Side-chain replacements in a minibinder against Centromere protein J-like

The site on Centromere protein J-like (from Euteleostomi) poses a problem of mixed chemistry. A long run of β-strands exposes aromatic rings among charged and polar side chains, so a binder has to cover the rings without leaving their neighbors buried and unpaired. The starting design, a 63-residue minibinder, laid a long first helix and a short second helix along this surface.

Target sequence: MTKKVISADQKTKTVTFLNGDIKHILEDGKVVYHYAGSKTTQTTYPSGLEVLHFANKQIEKRHPGGKREILFPDQTIKYLEPDGSEETIFPDGTVVYLSPSGEKMVDFPNGQREVHTSQSKRREYPDGTVKTIYPSGQQETKYASGRVHVRKMKGVTVSQPE

Starting binder sequence: MDLEDFSPEDLEDIFNGDETGRRIEEIAEEAARQTAAVEEITRLLKENPDGDLSASAEYLVGL

Modelled complex:
């Protein structure tokens, strides 16, 4: 049985559903919906912005253009863009990026960066050193001096310095 | 029951409430999975603070 209740100030309409869900329609056009089963609250704004509060304390914003922003209970923040790119910011300052093409990158708070592509995995260091691992298992270290050291599965191959 | 206060949109929302709730429940289940994954990665980052994190980076990019 559905029950409609208009607030005492006559500015809020409230609908209570048989399943325990509750919908509030506010004068400014906001809609607040309480889902009893999942204990989730959804606020929909006239602009088309949606804000979701989940039972586990996760909060998600869904923008009209398709951008999503997620705040996790541990204070991690995740951004999802319509083009498929993603950015995740962890509490220690680590940032993870996902490109639309599927390339992945991690920025660590100590200044190191790691890049994953289909062609290689690369770790970049603050002193300018770059270590690369190829699908063959071959490893390359390029030092800040420009010197290159190559390691193959069966041993170490040393390249001449530039 | 006050039918004259219901707009056509209100009535449609009443009929569709259970189906909308089912979609939100699916979204909430995914949110719980995402939270579990993020918490595991946060734990790994705390255990490996100094940047020798090739395995941790693999988990991070698997989010």
């Amino acid at each position: 049985m559905t029950k409609k209740v208009i607030s005492a100030d006559q500015k809020t309409k409230t609908v209570t559903f048989l399943n325990g869900d509750i919908k509030h329609i506010l004068e400014d056009g906001k809609v607040v919906y309480h889902y009893a089963g999942s204990k989730t609250t959804q606020t929909t704004y006239p602009s088309g912005l949606e804000v979701l509060h989940f039972a586990n304390k996760q909060i998600e914003k869904r923008h009209p253009g398709g951008k999503r922003e997620i705040l996790f209970p541990d204070q991690t923040i995740k951004y999802l863009e319509p083009d498929g790119s993603e950015e995740t910011i962890f509490p220690d300052g680590t940032v993870v990026y996902l490109s639309p093409s599927g390339e992945k990158m991690v920025d660590f708070p100590n200044g190191q960066r790691e890049v994953h592509t289909s062609q290689s995995k690369r770790r970049e260091y603050p002193d300018g050193t770059v270590k690369t691992i190829y699908p063959s298992g071959q490893q390359e270290t390029k030092y800040a001096s420009g010197r290159v050291h190559v390691r193959k599965m069966k041993g170490v191959t040393v390249s001449q310095p530039e | 029951m006050d039918l004259e206060d219901f707009s056509p949109e209100d009535l449609e929302d009443i009929f569709n409430g259970d189906e909308t709730g089912r979609r939100i429940e699916e979204i909430a289940e995914e949110a719980a999975r995402q939270t579990a994954a993020v918490e595991e990665i946060t734990r790994l980052l705390k255990e490996n603070p100094d940047g020798d994190l090739s395995a941790s980076a693999e988990y991070l990019v698997g989010l």

All structures and outcomes here were computed, and none was checked by experiment. Each step made one replacement in the baseline, the best binder up to that point.

Step 1. D10E lengthened an acidic side chain in the first helix that had only grazed target Lys4. The ranking was essentially unchanged, and the baseline stayed. Glu10 reached target Lys13 and Ile25, forming a salt bridge with the lysine, while binder Ile14 gained target Val15. An exposed ion pair may be worth little in competition with water.

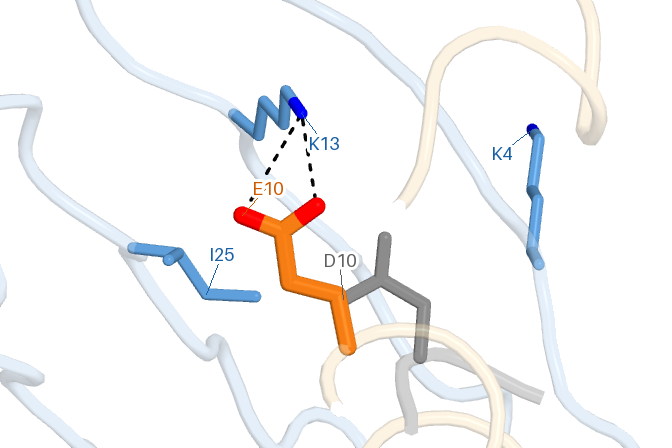
D10E beside target Lys4, Lys13 and Ile25, with the old side chain in gray, the new one in orange and target residues in blue. Each close-up shows one of several predicted models, with close polar atoms joined by dashes; some don't hold up in repeat predictions, and the text doesn't count them.

Step 2. L45F put a ring in place of a first-helix leucine that rested against target Phe90 and Thr94. The variant ranked lower and was dropped. Its placement on the target was too uncertain for contacts to be read, so poor accommodation of the ring was only a guess.

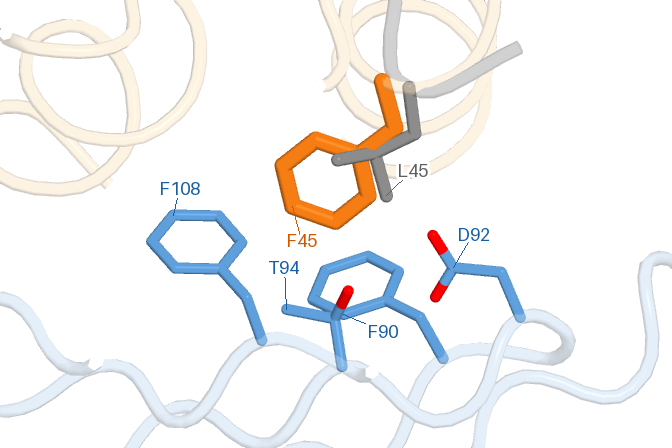
L45F with target Phe90, Asp92, Thr94 and Phe108.

Step 3. I14L moved the branch point of a first-helix side chain that touched target Thr2. The calculation had no clear preference, and Ile14 was retained. Leu14 held no consistent contact with the target, which suggested that the contact with Thr2 contributed little.

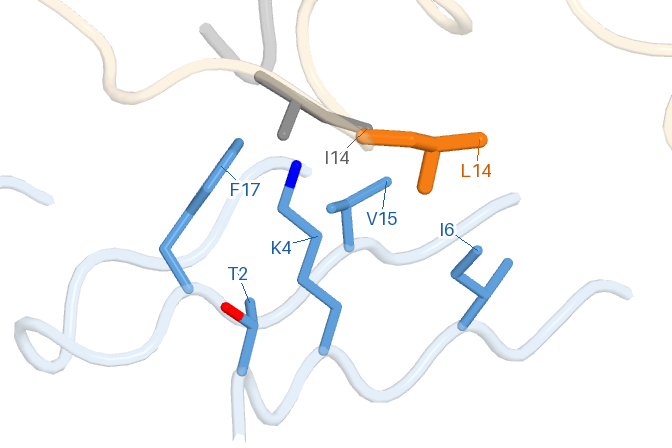
I14L near target Thr2, Val15 and Phe17.

Step 4. I24M exchanged a first-helix isoleucine, lying against target Tyr35 and Thr40, for methionine. It ranked higher and became the baseline. Met24 kept both partners; elsewhere, binder Asp10 gained a salt bridge to target Lys4, and binder Ala57 lost touch with target Glu114. The flexible, unbranched chain may have fitted the tyrosine ring better, and methionine also generally suits a helix better than isoleucine.

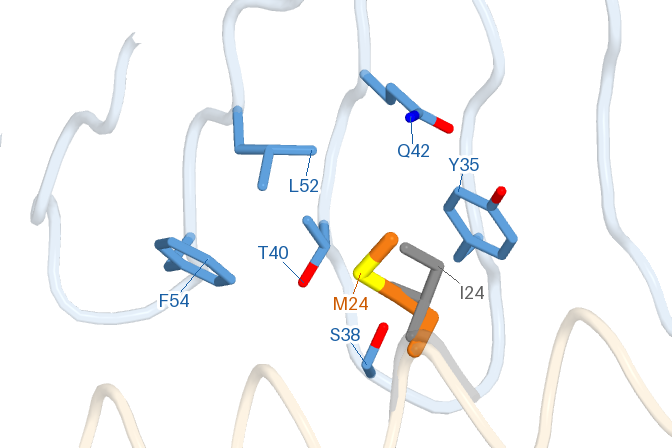
I24M among target Tyr35, Thr40, Leu52 and Phe54.

Step 5. L53V shortened a second-helix leucine that contacted target Phe108 and hydrogen-bonded through its backbone to target Arg123. The variant ranked level with the baseline and was not kept. Val53 still reached Phe108 but lacked the hydrogen bond, so a smaller side chain appeared sufficient.

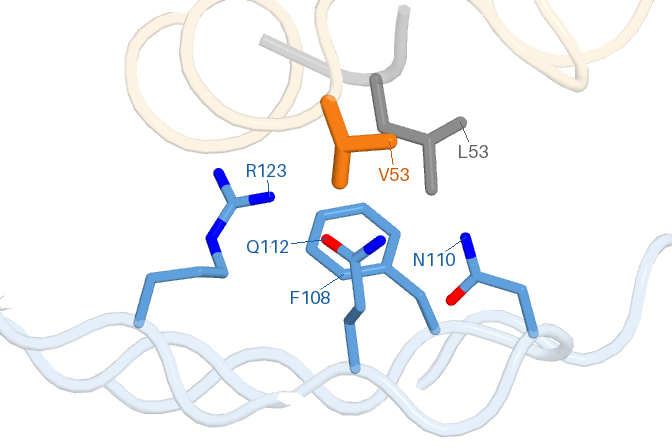
L53V beside target Phe108 and Arg123.

Step 6. L45F was tried on the baseline carrying Met24, where binder Leu45 touched target Phe90, Asp92 and Thr94. The calculation disfavored it, and leucine stayed. Phe45 met Phe90 and Thr94 but not Asp92. With step 2, this suggested that a rigid, flat ring fitted this patch less well than leucine.

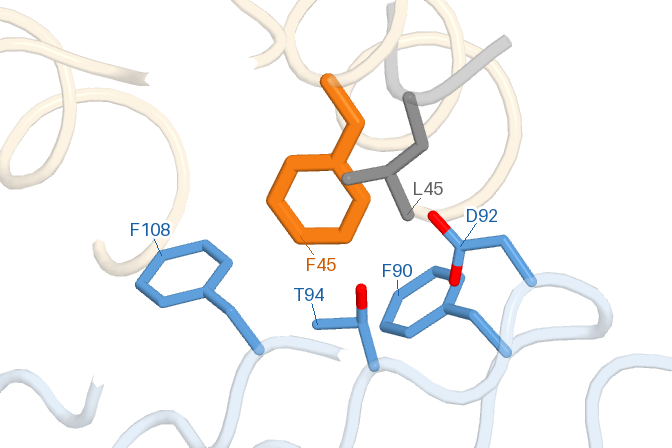
L45F in the Met24 binder, with target Phe90, Asp92, Thr94 and Phe108.

Step 7. L60N placed an amide in the second helix, where leucine had nestled among target Phe90, Val96, Val106 and Phe108. It ranked lower and was set aside. The binder shifted, leaving Asn60 in only faint contact with target Lys121. Binder Leu53, Tyr59 and Leu63 made new contacts with target Arg123, Phe108 and Lys104, respectively, but these apparently could not make up for removing leucine from a hydrophobic cluster.

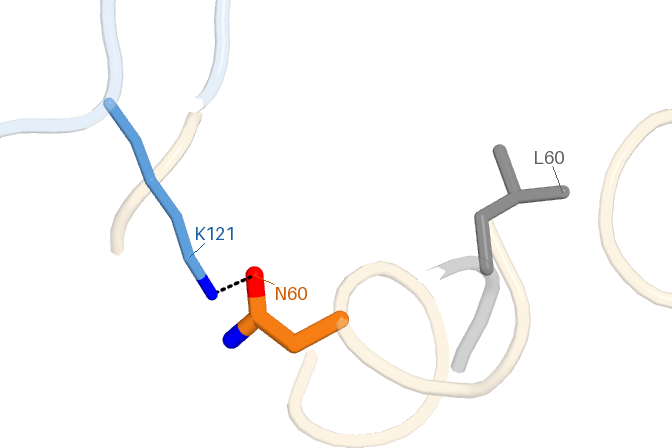
L60N near target Lys121, with the old binder superimposed on the new pose.

Step 8. L53K introduced a positive charge at the leucine next to target Phe108 and Arg123. The ranking hardly moved, so the baseline stood. Lys53 kept contact with Phe108 and formed a salt bridge with target Asp92. Its methylene chain probably stood in for leucine against the ring, much as valine had.

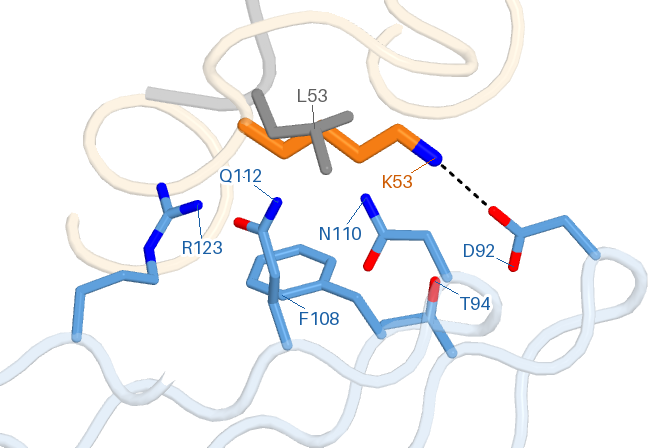
L53K with target Asp92, Phe108 and Arg123.

Step 9. Q34N removed a methylene from a first-helix glutamine that leaned on target Phe72. It was neither favored nor disfavored, and Gln34 remained. Asn34 touched the same ring, so the extra reach seemed unnecessary.

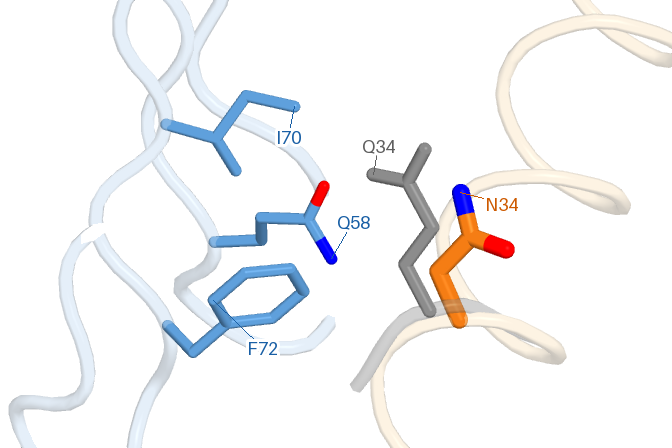
Q34N beside target Gln58, Ile70 and Phe72.

Step 10. I41G deleted a first-helix side chain that contacted target Phe90. The calculation favored the replacement, which joined Met24 in the baseline. Gly41 only brushed Phe90, but binder Glu39, Leu45 and Ala57 gained contacts with target Asp74, Phe108 and Glu114, respectively. Losing the bulk may have let the helices settle closer to the sheet, outweighing the usual cost of glycine in a helix.

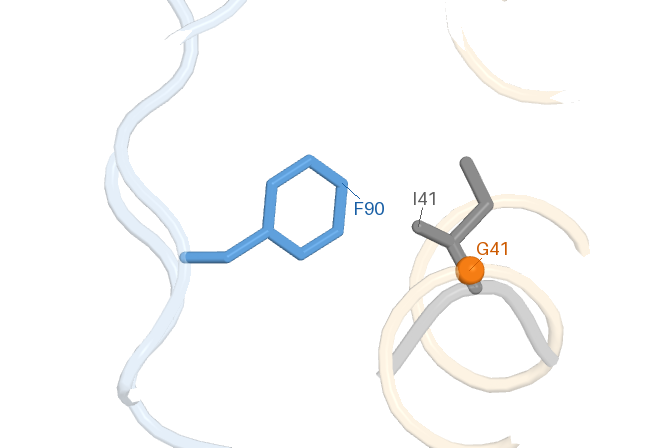
I41G opposite target Phe90.

Step 11. V61E put an acid at a second-helix valine that touched target Lys104 and His116 and made a backbone hydrogen bond to the lysine. The variant ranked lower and was discarded. Glu61 scarcely reached Lys104 and formed no salt bridge. Binder Ser56 gained a hydrogen bond to target Arg123, but binder Glu39, Leu45 and Ala57 lost target Asp74, Asp92 and Phe108, respectively. Despite the nearby positive charge, this spot appeared to prefer compact nonpolar packing.

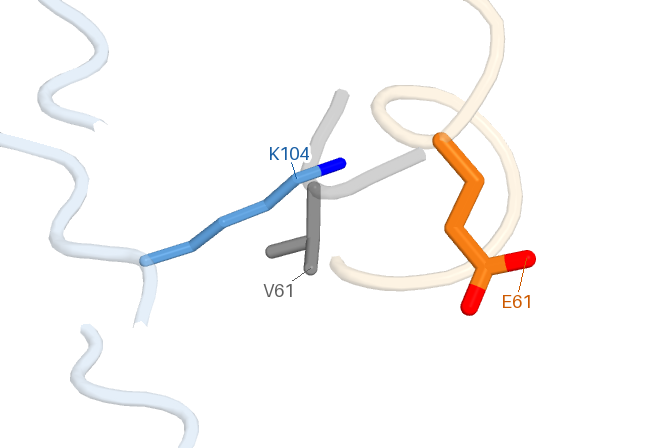
V61E near target Lys104, with the old binder superimposed on the new pose.

Step 12. A31H enlarged a first-helix alanine that sat against target Phe54, its backbone hydrogen-bonded to target Gln58. This design ranked far lower, and alanine was kept. His31 touched both residues and hydrogen-bonded to target Glu60, yet binder Phe6 lost target Thr2 and binder Leu60 lost target Phe108. Losses at both ends suggested that a bulky group in the middle had disturbed the seating of the whole binder.

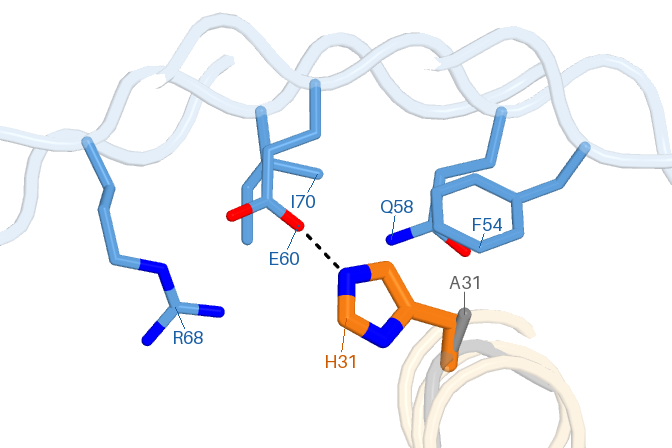
A31H among target Phe54, Gln58 and Glu60.

Step 13. A32D added a carboxylate at the next binder position, where alanine had made marginal contact with target Asn56. The result was a near tie, leaving the baseline as it was. Asp32 and the backbone of binder Ala31 both hydrogen-bonded to Asn56, while binder Ile14 lost target Phe17. The gains and the loss may have offset each other.

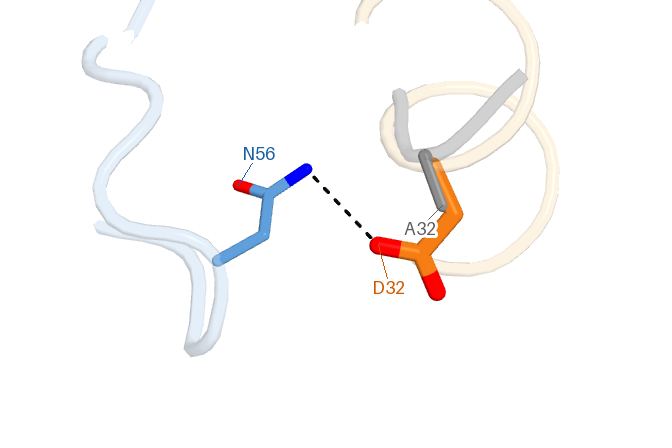
A32D beside target Asn56.

Step 14. D10E was repeated on the baseline carrying Met24 and Gly41, in which binder Asp10 lay against target Lys4 in a salt bridge. No real difference in rank emerged, and Asp10 stayed. Glu10 made the same interactions, so either acid seemed able to serve the nearby lysines.

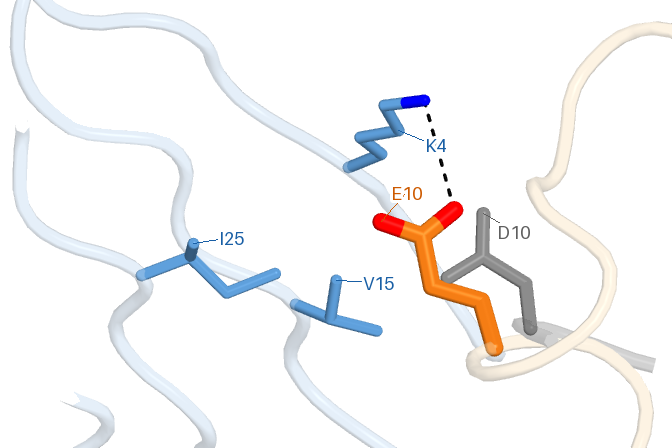
D10E with target Lys4, Val15 and Ile25.

Step 15. A32N placed a neutral amide at the alanine bordering target Asn56. It ranked alongside the baseline and was not carried forward. Asn32 hydrogen-bonded to Asn56, and binder Leu60 lost target Phe108. As with aspartate, the new bond may have done little more than replace one to water.

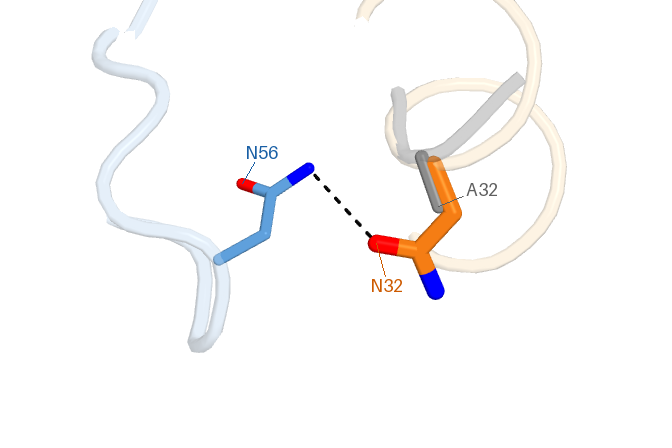
A32N beside target Asn56.

Step 16. T35L replaced a first-helix threonine that hydrogen-bonded to target Asn56 and Gln58 and touched target Pro73. The calculation rated the two about equally, and Thr35 remained. Leu35 gave up the hydrogen bonds and lay against target Asn56, Phe72 and Pro73; binder Glu39 and Leu45 lost target Asp74 and Asp92, respectively. Nonpolar contact plausibly compensated for what was lost.

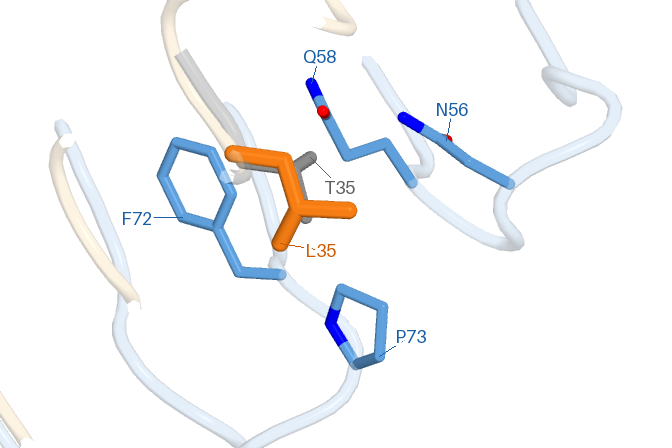
T35L among target Asn56, Gln58, Phe72 and Pro73.

Step 17. V38I added a carbon to a first-helix valine seated on target Phe72 and Thr76. The rank held steady, and valine was retained. Ile38 kept those partners and extended to target Phe90, while binder Glu39 lost target Asp74. There seemed to be room for the larger group but no net benefit.

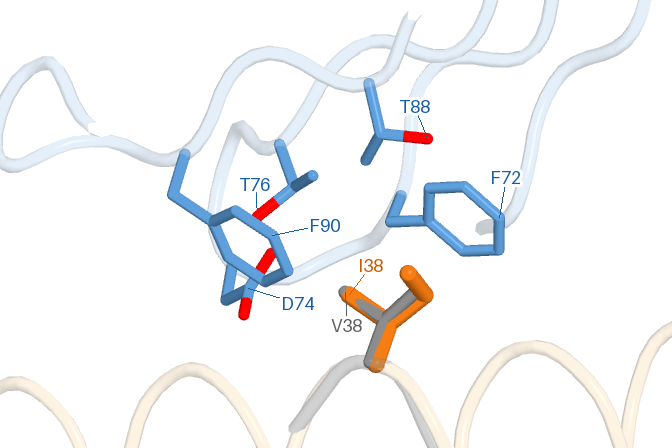
V38I with target Phe72, Asp74, Thr76 and Phe90.

Step 18. G17A added a methyl group to a first-helix glycine that had no persistent contact with the target. The variant ranked higher and was adopted. Ala17 lightly skimmed target Phe17, Asn19 and Asp21, while binder Glu4 gained target Lys13 and binder Glu25 gained target Gly37. With such slight direct contact, the benefit may have come from alanine steadying the helix.

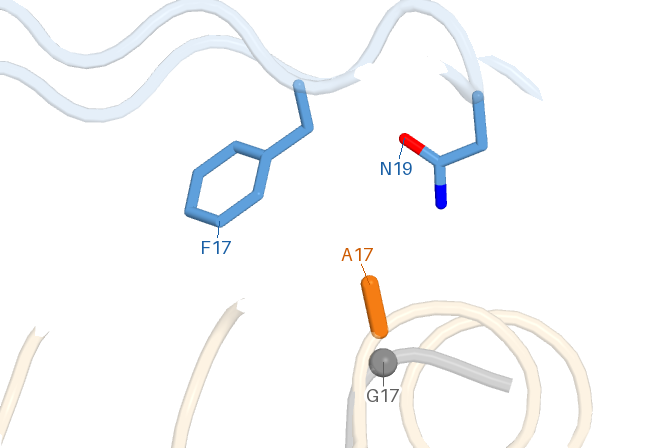
G17A near target Phe17 and Asn19.

The best design overall was G17A+I24M+I41G. It ranked far higher than the start, and its interface was predicted with confidence.

Final binder sequence: MDLEDFSPEDLEDIFNADETGRRMEEIAEEAARQTAAVEEGTRLLKENPDGDLSASAEYLVGL

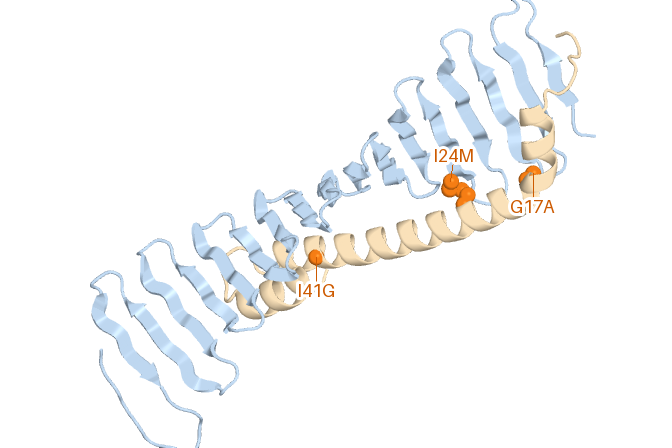
The whole final complex, with the target in pale blue, the binder in pale orange and the side chains changed by G17A+I24M+I41G as orange spheres.

Against this target, the predictions favored a closely fitted nonpolar stripe over the aromatic residues. Binder Met24 covered target Tyr35; binder Ile27, Ala28 and Ala31 covered target Phe54; binder Val38 met target Phe72; and binder Leu45 and Leu60 shared target Phe90 and Phe108. Polar contacts bordered the stripe, including untested ones from binder Asp13, Thr42 and Glu58 to target Lys23, Asp74 and Lys121, respectively.

For predicted binding, the preferred binder side chains were small at 17, 31 and 41 (alanine, alanine and glycine), flexible and nonpolar at 24, leucine at 45 and 60, and valine at 61. Positions 10, 14, 32, 34, 35, 38 and 53 tolerated the replacements tried, and added hydrogen bonds or salt bridges there brought no clear gain. The calculation argued against a ring at 45, an amide at 60, an acid at 61 and, most strongly, the bulk of histidine at 31.